The target is a bacterial protein containing a cold-shock domain, a small fold known for binding single-stranded nucleic acids. The site is a face of β-strands with exposed aromatic side chains, bordered by lysine-bearing loops.

Target sequence: MSNKATGTVKWFNETKGFGFIQADSGEDLFAHFSEIQSSGFKVLNEGQRVSYVPGQGKKGPQATLITAI

Starting binder, a nanobody: QLQLVESGGGLVQAGGSMRLSCAASGSISDYFMGWHRQAPGKQRELVAAIYGGGTLYDDSVKGRFTISRDNTKNTVYLQMNSLKVEDTAVYYCARDGDDFWDYRYWGQGTQVTVSS

The predicted pose of the binder on its target:
């Protein structure tokens, strides 16, 4: 029973290392590159489908453990 | 020096609505802007934040509050609906610093008091 949710990347700025994910439920979440679960380059692309664990950060609600799906 | 000035606070009955404004003395268009609040005896807490087209809300205000901004006026807004007594606090506008980690610039705050 994971606390996982799914959403779609709204945008991601590679230079700044962050962006936003829109949850399937409709709200936005902050996405920092450090939460991307990738063995390679840690970026997200607009429109990319992801799973994540909802969490909290200094900027507000944040996606953690972000995995491409 | 960036200056942030909040306005629009006051006394409102529970269930009512109120709109806060934050005028910035400089550009806000490429920075996180956030509303925070501090109730007496409590730590300051994030209420809502905005960057680009993305918005973030604390769970306690989701569905009731809306953050928005007008970059041509360098102004950020917080529309507060369905207000509760527990929303009573000083509300602060803030802009992040260049490191994007912490909010560095803060307004003086505007009091919001929600009566039952």
């Amino acid at each position: 029973m994971s606390n996982k949710a799914t959403g779609t990347v709204k945008w991601f700025n590679e230079t700044k290392g962050f962006g936003f994910i829109q949850a399937d439920s409709g709200e936005d979440l902050f996405a920092h590159f450090s939460e991307i679960q990738s063995s390679g380059f840690k970026v997200l692309n607009e429109g990319q489908r992801v799973s994540y664990v909802p969490g909290q950060g200094k900027k507000g609600p944040q996606a953690t453990l972000i995995t491409a799906i | 020096q960036l200056q942030l000035v909040e306005s629009g606070g006051g006394l409102v009955q529970a269930g009512g609505s109120m709109r806060l404004s934050c005028a910035a003395s400089g550009s806000i268009s490429d920075y996180f802007m956030g509303w925070h609040r501090q109730a007496p005896g409590k730590q300051r807490e994030l209420v809502a934040a905005i960057y680009g087209g993305g918005t973030l809300y604390d769970d306690s205000v989701k569905g009731r509050f809306t953050i928005s901004r007008d970059n041509t006026k360098n102004t950020v807004y917080l529309q507060m609906n369905s207000l509760k007594v527990e929303d009573t606090a000083v509300y602060y506008c803030a802009r992040d610093g260049d490191d994007f980690w912490d909010y560095r610039y803060w307004g003086q705050g505007t009091q919001v008091t929600v009566s039952s």

Nothing here is measured in a lab: every structure and every outcome is a computer prediction. Numbering is sequential along each chain. Substitutions always belong to the binder, whose binding loops are CDR1, CDR2 and CDR3. The current lead is the best design so far, initially the starting nanobody.

Q: The first step combines L56W and F100Y. Leu56 in CDR2 rests on target Phe20, Leu29, Phe30 and Lys59, and Phe100 in CDR3 on target Lys16 and Phe18. Is predicted binding better or worse?

A: Far worse, with no reliable binding pose. Tryptophan may be too bulky for the leucine's place, though either substitution could contribute.

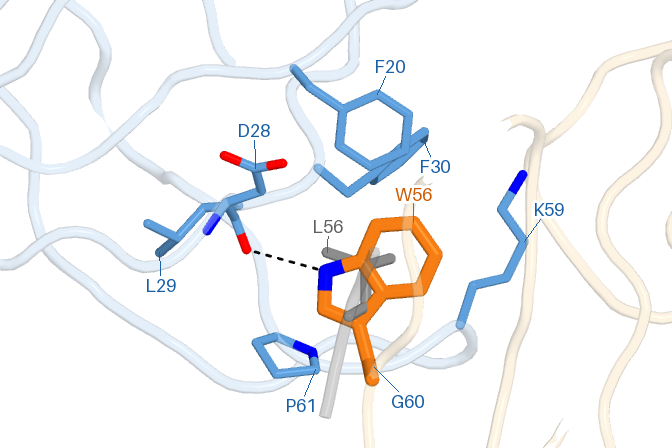
L56W is shown with the old side chain gray, the new one orange, and target residues including Phe20, Leu29 and Phe30 blue. The close-ups each come from a single predicted structure, whose polar contacts are dashed; the description keeps to bonds found in a majority of the models.

Q: Y51F comes with L56Y, again replacing that leucine. Tyr51 in CDR2 lies against target Trp11, Phe18 and Phe20. Is this a predicted downgrade?

A: Yes, a large one, and the binder cannot be confidently placed. Crowding at 56 or the missing hydroxyl at 51 could be responsible.

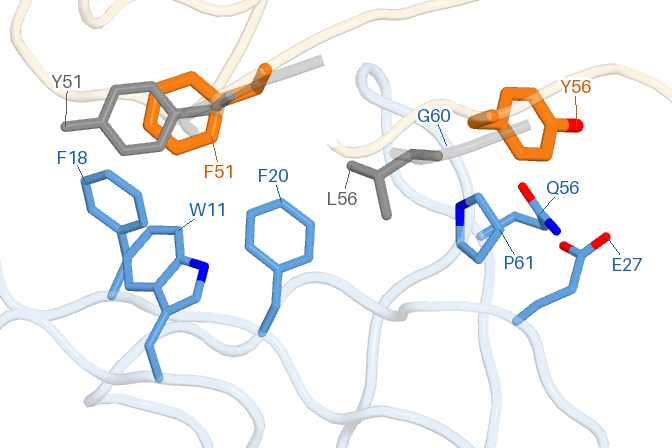
L56Y and Y51F are shown with target residues including Trp11, Phe18 and Phe20.

Q: F32S and W101S replace two aromatics. Phe32 in CDR1 contacts target Phe18, Phe20, Phe30 and Lys59, while Trp101 in CDR3 grazes target Lys58 and Lys59. Is predicted affinity enhanced?

A: No, greatly diminished, and no dependable complex emerges. Serine probably leaves a gap against the three target phenylalanines.

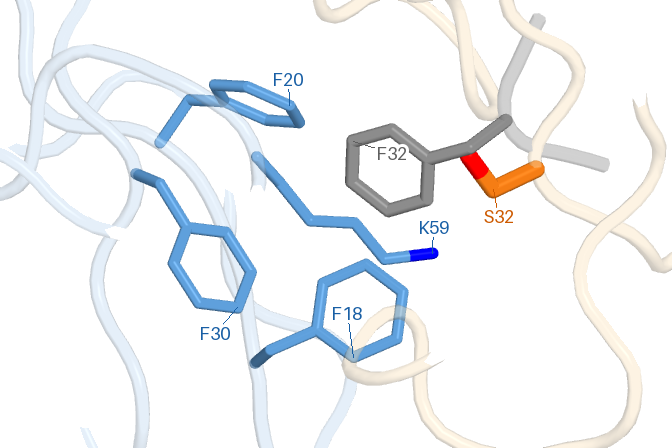
F32S is shown with target Phe18, Phe20, Phe30 and Lys59.

Q: F32W enlarges the ring on those phenylalanines, and T55Y replaces a CDR2 threonine whose backbone hydrogen-bonds to target Asp28. Should binding be expected to improve or drop?

A: Neither; it is about the same, so the lead stays. Both new residues keep the old contacts, and binder Gly52 gains a backbone hydrogen bond to target Trp11. Tryptophan seems able to supply similar aromatic packing.

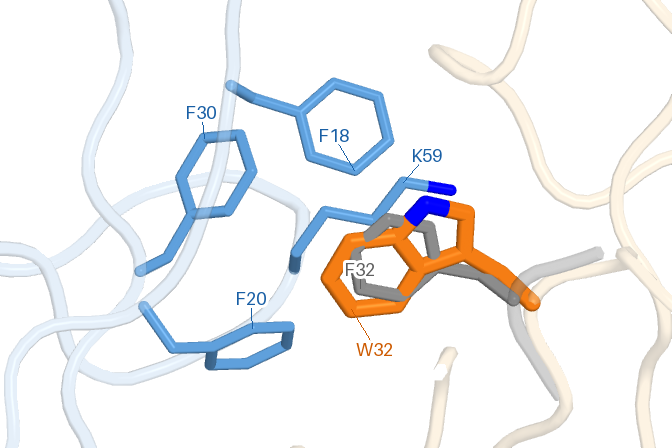
F32W is shown with target Phe18, Phe20, Phe30 and Lys59.

Q: Y57M and W101E alter the rim, where Tyr57 in CDR2 brushes target Pro61 and Trp101 brushes target Lys58 and Lys59. Do they make a predicted downgrade?

A: No, an upgrade, and both enter the current lead. Their contacts remain slight, and binder Gly53 loses its backbone hydrogen bond to target Lys10. Glutamate may suit the nearby lysines, but the contacts do not explain the gain.

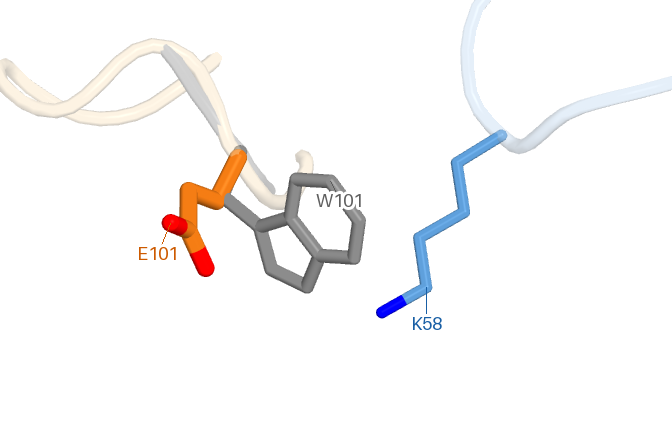
W101E is shown with target Lys58.

Q: L56V shortens the leucine, which now also touches target Asp28, and E101Q removes the charge near target Lys58 and Lys59. Does computed affinity rise?

A: No, it falls steeply. Val56 keeps target Phe20 and Leu29 and adds Pro61, but loses Asp28, Phe30 and Lys59. Gln101 only skims the lysines and target His32. Lost packing is a likely cause, perhaps alongside the lost charge.

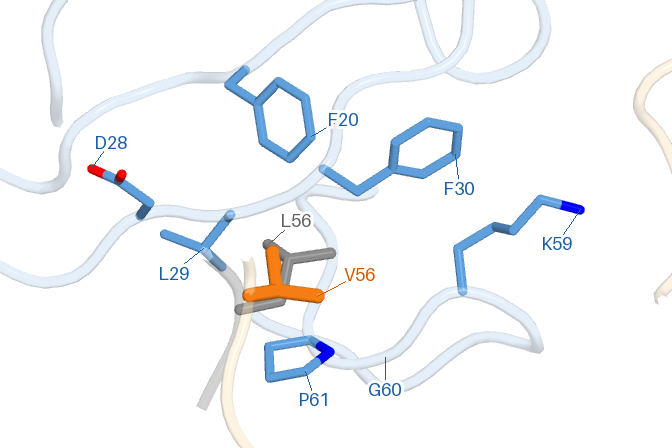
L56V is shown with target residues including Phe20, Leu29, Phe30 and Pro61.

Q: The next step pairs Y51R with F100Y. Tyr51 now hydrogen-bonds to target Lys16 besides meeting the aromatics, and Phe100 sits on target Lys16 and Phe18. Is modelled binding better or worse?

A: Worse. Arg51 loses target Trp11 and puts a positive charge near Lys16, which probably repels it. Tyr100 shifts to target His32 and hydrogen-bonds to the Lys16 backbone. Binder Asp30 and Asp102 lose their salt bridges to target Lys16 and Lys58, respectively.

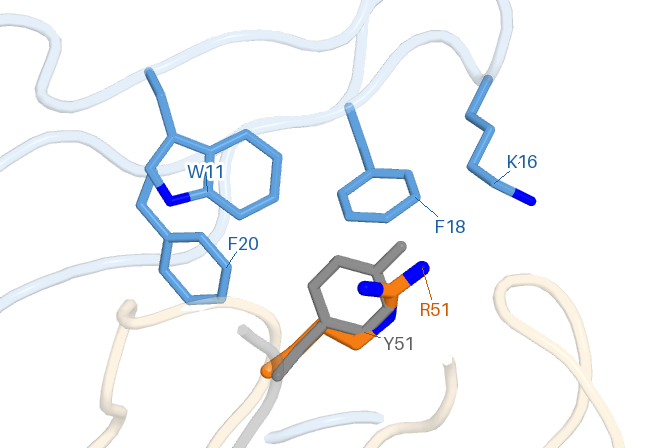
Y51R is shown with target Trp11, Lys16, Phe18 and Phe20.

Q: T55Y changes the residue bonded to target Asp28, while F100E swaps the ring on target Lys16 and Phe18 for an acid. Is a downgrade predicted?

A: Yes. Tyr55 keeps the backbone bond, and Glu100 forms a salt bridge with target Lys16 while still touching Phe18. Since T55Y is tolerated alongside F32W, the likelier explanation is that a salt bridge cannot replace the ring's packing.

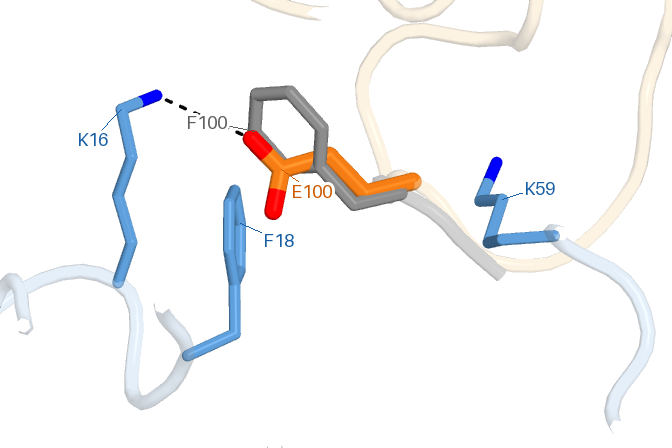
F100E is shown with target Lys16, Phe18 and Lys59.

Q: Y51R and F100R replace two rings that both contact target Lys16 and Phe18. Is predicted affinity enhanced over the current lead?

A: No, sharply diminished, with no trustworthy pose. Two extra positive charges plausibly repel the target's lysine while giving up aromatic packing.

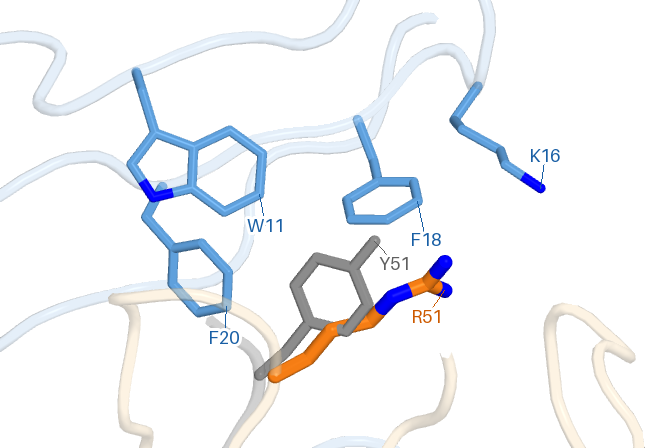
Y51R is shown with target Trp11, Lys16, Phe18 and Phe20.

Q: F32Y adds a hydroxyl to the ring facing the target's phenylalanines, and A49Q lengthens a CDR2 residue that just reaches target Lys59. Which way does predicted binding move?

A: Far down, leaving the pose uncertain. Burying a hydroxyl among nonpolar rings may be costly, and glutamine may add crowding.

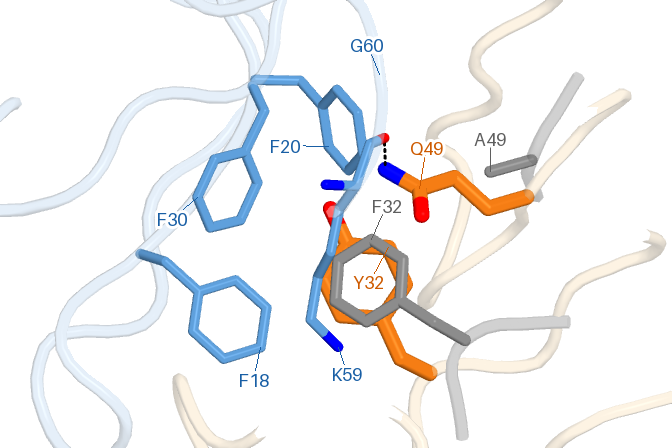
F32Y and A49Q are shown with target residues including Phe18, Phe30 and Lys59.

Q: Y51R and L56D put charges in place of the tyrosine on target Trp11, Phe18 and Phe20 and the leucine on target Phe20, Leu29 and Phe30. Is this a computed downgrade?

A: Yes, a severe one, without a convincing complex. Charged groups probably suit this oily surface poorly, and target Asp28 could repel the aspartate.

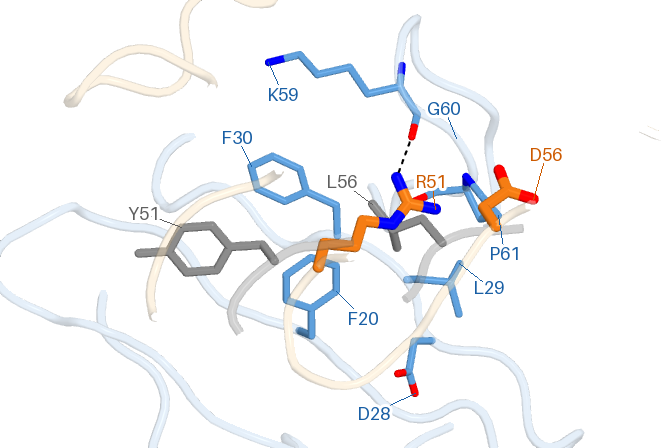
Y51R and L56D are shown with target residues including Phe20, Asp28 and Phe30.

Q: F32Y returns to the target's phenylalanine cluster, now with M57T at the light contact with target Pro61. Is expected affinity higher?

A: No, much lower, and no pose is reliable. Two losses sharing F32Y cast suspicion on its hydroxyl rather than its size, given that tryptophan fits, but neither isolates it.

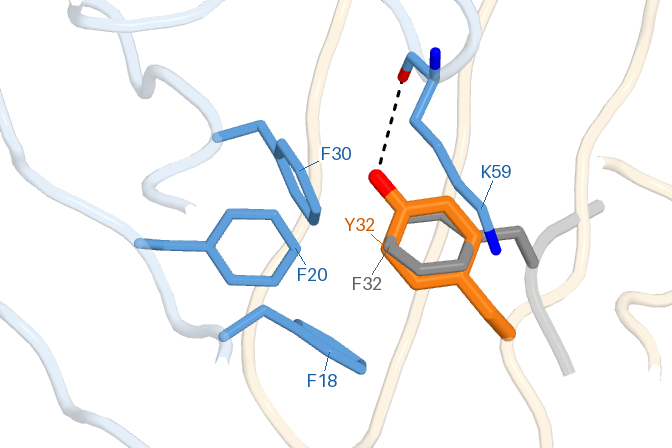
F32Y is shown with target Phe18, Phe20, Phe30 and Lys59.

Q: Y51M replaces the tyrosine that meets the target's aromatics and Lys16. D102Y replaces the CDR3 aspartate paired with target Lys58. Is predicted binding stronger or weaker?

A: Weaker. Met51 retains the aromatic contacts without the hydrogen bond, and Tyr102 touches target Lys58 without a salt bridge. Binder Asp30 also loses its bridge to target Lys16, so lost polar interactions may explain the drop.

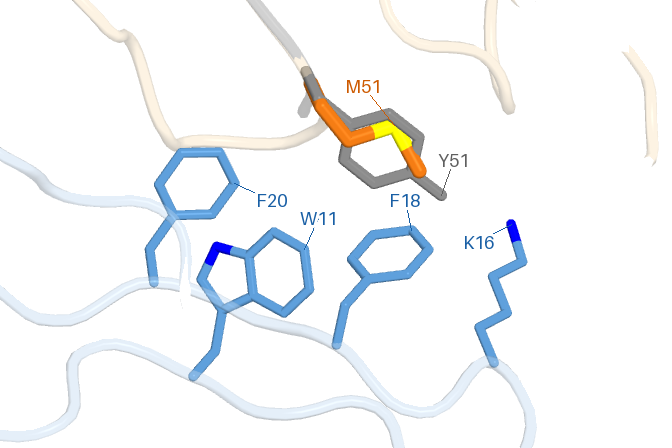
Y51M is shown with target Trp11, Lys16, Phe18 and Phe20.

Q: G54A adds a methyl where Gly54 in CDR2 skims target Lys10, Phe20 and Asp28, and D102N neutralizes the partner of target Lys58. Is the prediction a downgrade?

A: No, essentially a lateral move, and the lead is unchanged. Ala54 settles against target Phe20, and Asn102 hydrogen-bonds to target Lys58. That bond may suffice, or the added packing may offset a loss.

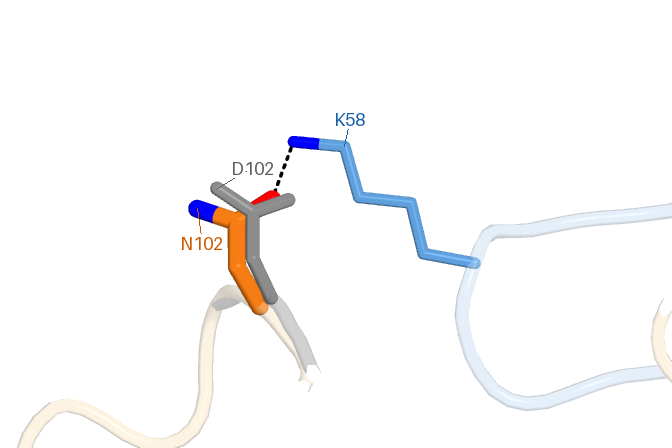
D102N is shown with target Lys58.

Q: F32E replaces the ring on the target's phenylalanines, and D58N alters a CDR2 aspartate lightly touching target Gln56 and Pro61. Is modelled affinity enhanced?

A: No, heavily diminished, with no credible placement. Burying a carboxylate among nonpolar rings is the likelier problem.

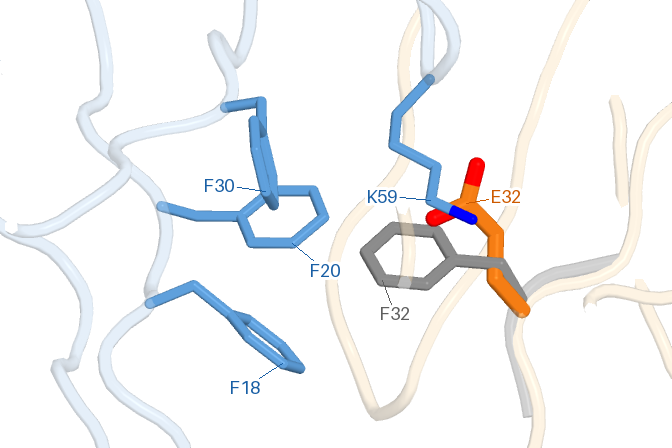
F32E, laid onto the earlier design's pose, is shown with target Phe18, Phe20, Phe30 and Lys59.

Q: T55L and L56F change neighbors: the threonine bonded to target Asp28 and the leucine against target Phe20, Leu29 and Phe30. Is binding predicted to be better or worse?

A: Much worse, and the pose is unresolved. Every aromatic tried at 56 accompanies a large loss, suggesting that shape matters there as well as hydrophobicity.

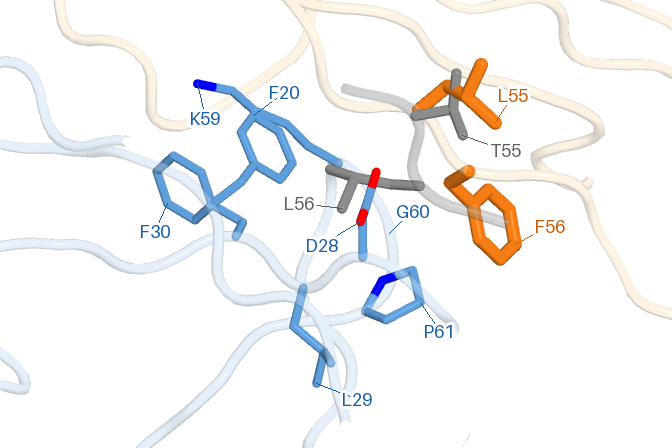
L56F and T55L are shown with target residues including Phe20, Asp28, Leu29 and Phe30.

Q: G54Y adds a ring where glycine grazes target Lys10, Phe20 and Asp28. E101G removes a side chain that scarcely meets target Lys58 and Lys59. Is this a predicted downgrade?

A: No, an upgrade, and both join the current lead. Tyr54 lies against target Lys10, Trp11 and Phe20, and the Gly101 backbone hydrogen-bonds to target Lys59, although binder Thr55 loses its bond to target Asp28. Broader aromatic coverage, a more flexible CDR3 or both may account for the gain.

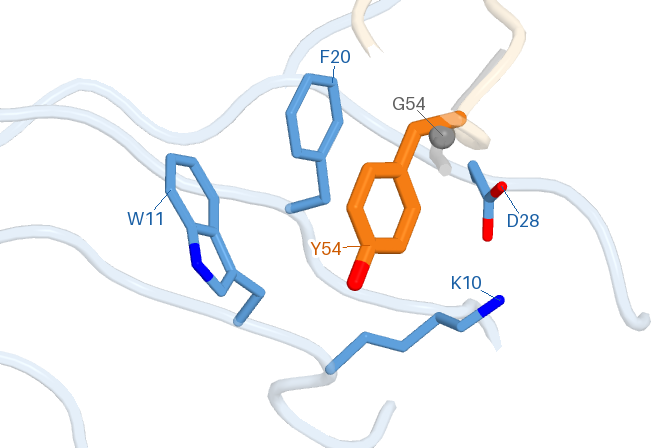
G54Y is shown with target Lys10, Trp11, Phe20 and Asp28.

Q: F32L and Y51G remove two rings that together cover target Trp11, Phe18, Phe20 and Phe30. Does predicted affinity increase?

A: No, it drops greatly, and no pose can be trusted. The smaller residues probably leave too much of the aromatic face uncovered.

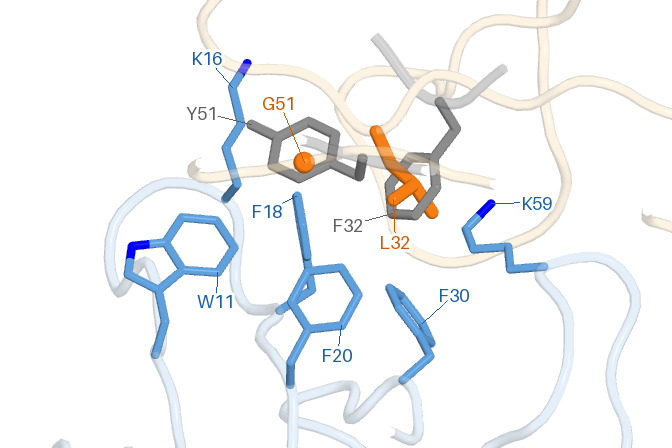
F32L and Y51G are shown with target residues including Trp11, Phe18, Phe20 and Phe30.

Q: Y54L replaces the ring on target Lys10, Trp11 and Phe20, and D102T replaces the aspartate bridging to target Lys58. Is computed binding better or worse than the current lead's?

A: Far worse. Leu54 keeps the same partners, and binder Tyr51 regains a hydrogen bond to target Lys16. However, Thr102 touches target Lys58 without a salt bridge, and binder Gly101 loses its bond to target Lys59. A looser CDR3 or the missing flat ring could be the cause.

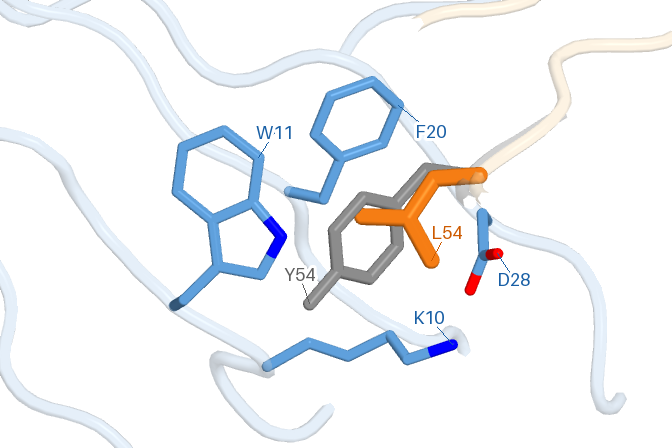
Y54L is shown with target Lys10, Trp11, Phe20 and Asp28.

The best design overall carries G54Y, Y57M and W101G. It is predicted to bind far better than the starting nanobody, with moderate confidence in the modelled interface.

Final sequence: QLQLVESGGGLVQAGGSMRLSCAASGSISDYFMGWHRQAPGKQRELVAAIYGGYTLMDDSVKGRFTISRDNTKNTVYLQMNSLKVEDTAVYYCARDGDDFGDYRYWGQGTQVTVSS

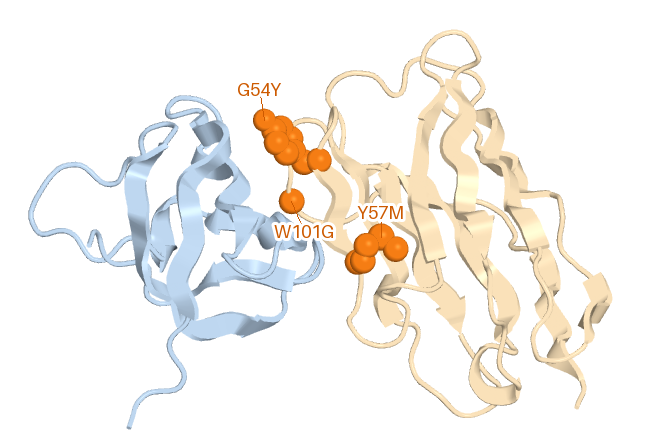
The final complex is shown with the target pale blue, the binder pale orange and side chains that differ from the start as orange spheres.

The predictions favor a binder that covers the target's Trp11, Phe18, Phe20 and Phe30 with closely fitting, largely nonpolar side chains. On this nanobody, that means phenylalanine or possibly tryptophan at 32, tyrosine at 51 and 54, leucine at 56 and phenylalanine at 100.

Around that core, they favor complementary charges: binder Asp30, Asp96 and Asp102 pair with target Lys16, Lys59 and Lys58, respectively, and binder Lys62 pairs with target Glu27. Asparagine may serve at 102, and glycine at 101 offers its backbone to target Lys59.

They disfavor charges in place of the core residues, rings or shorter side chains at 56, and tyrosine or non-aromatic residues at 32. Because every step changes two residues, each of these single-position preferences remains an inference.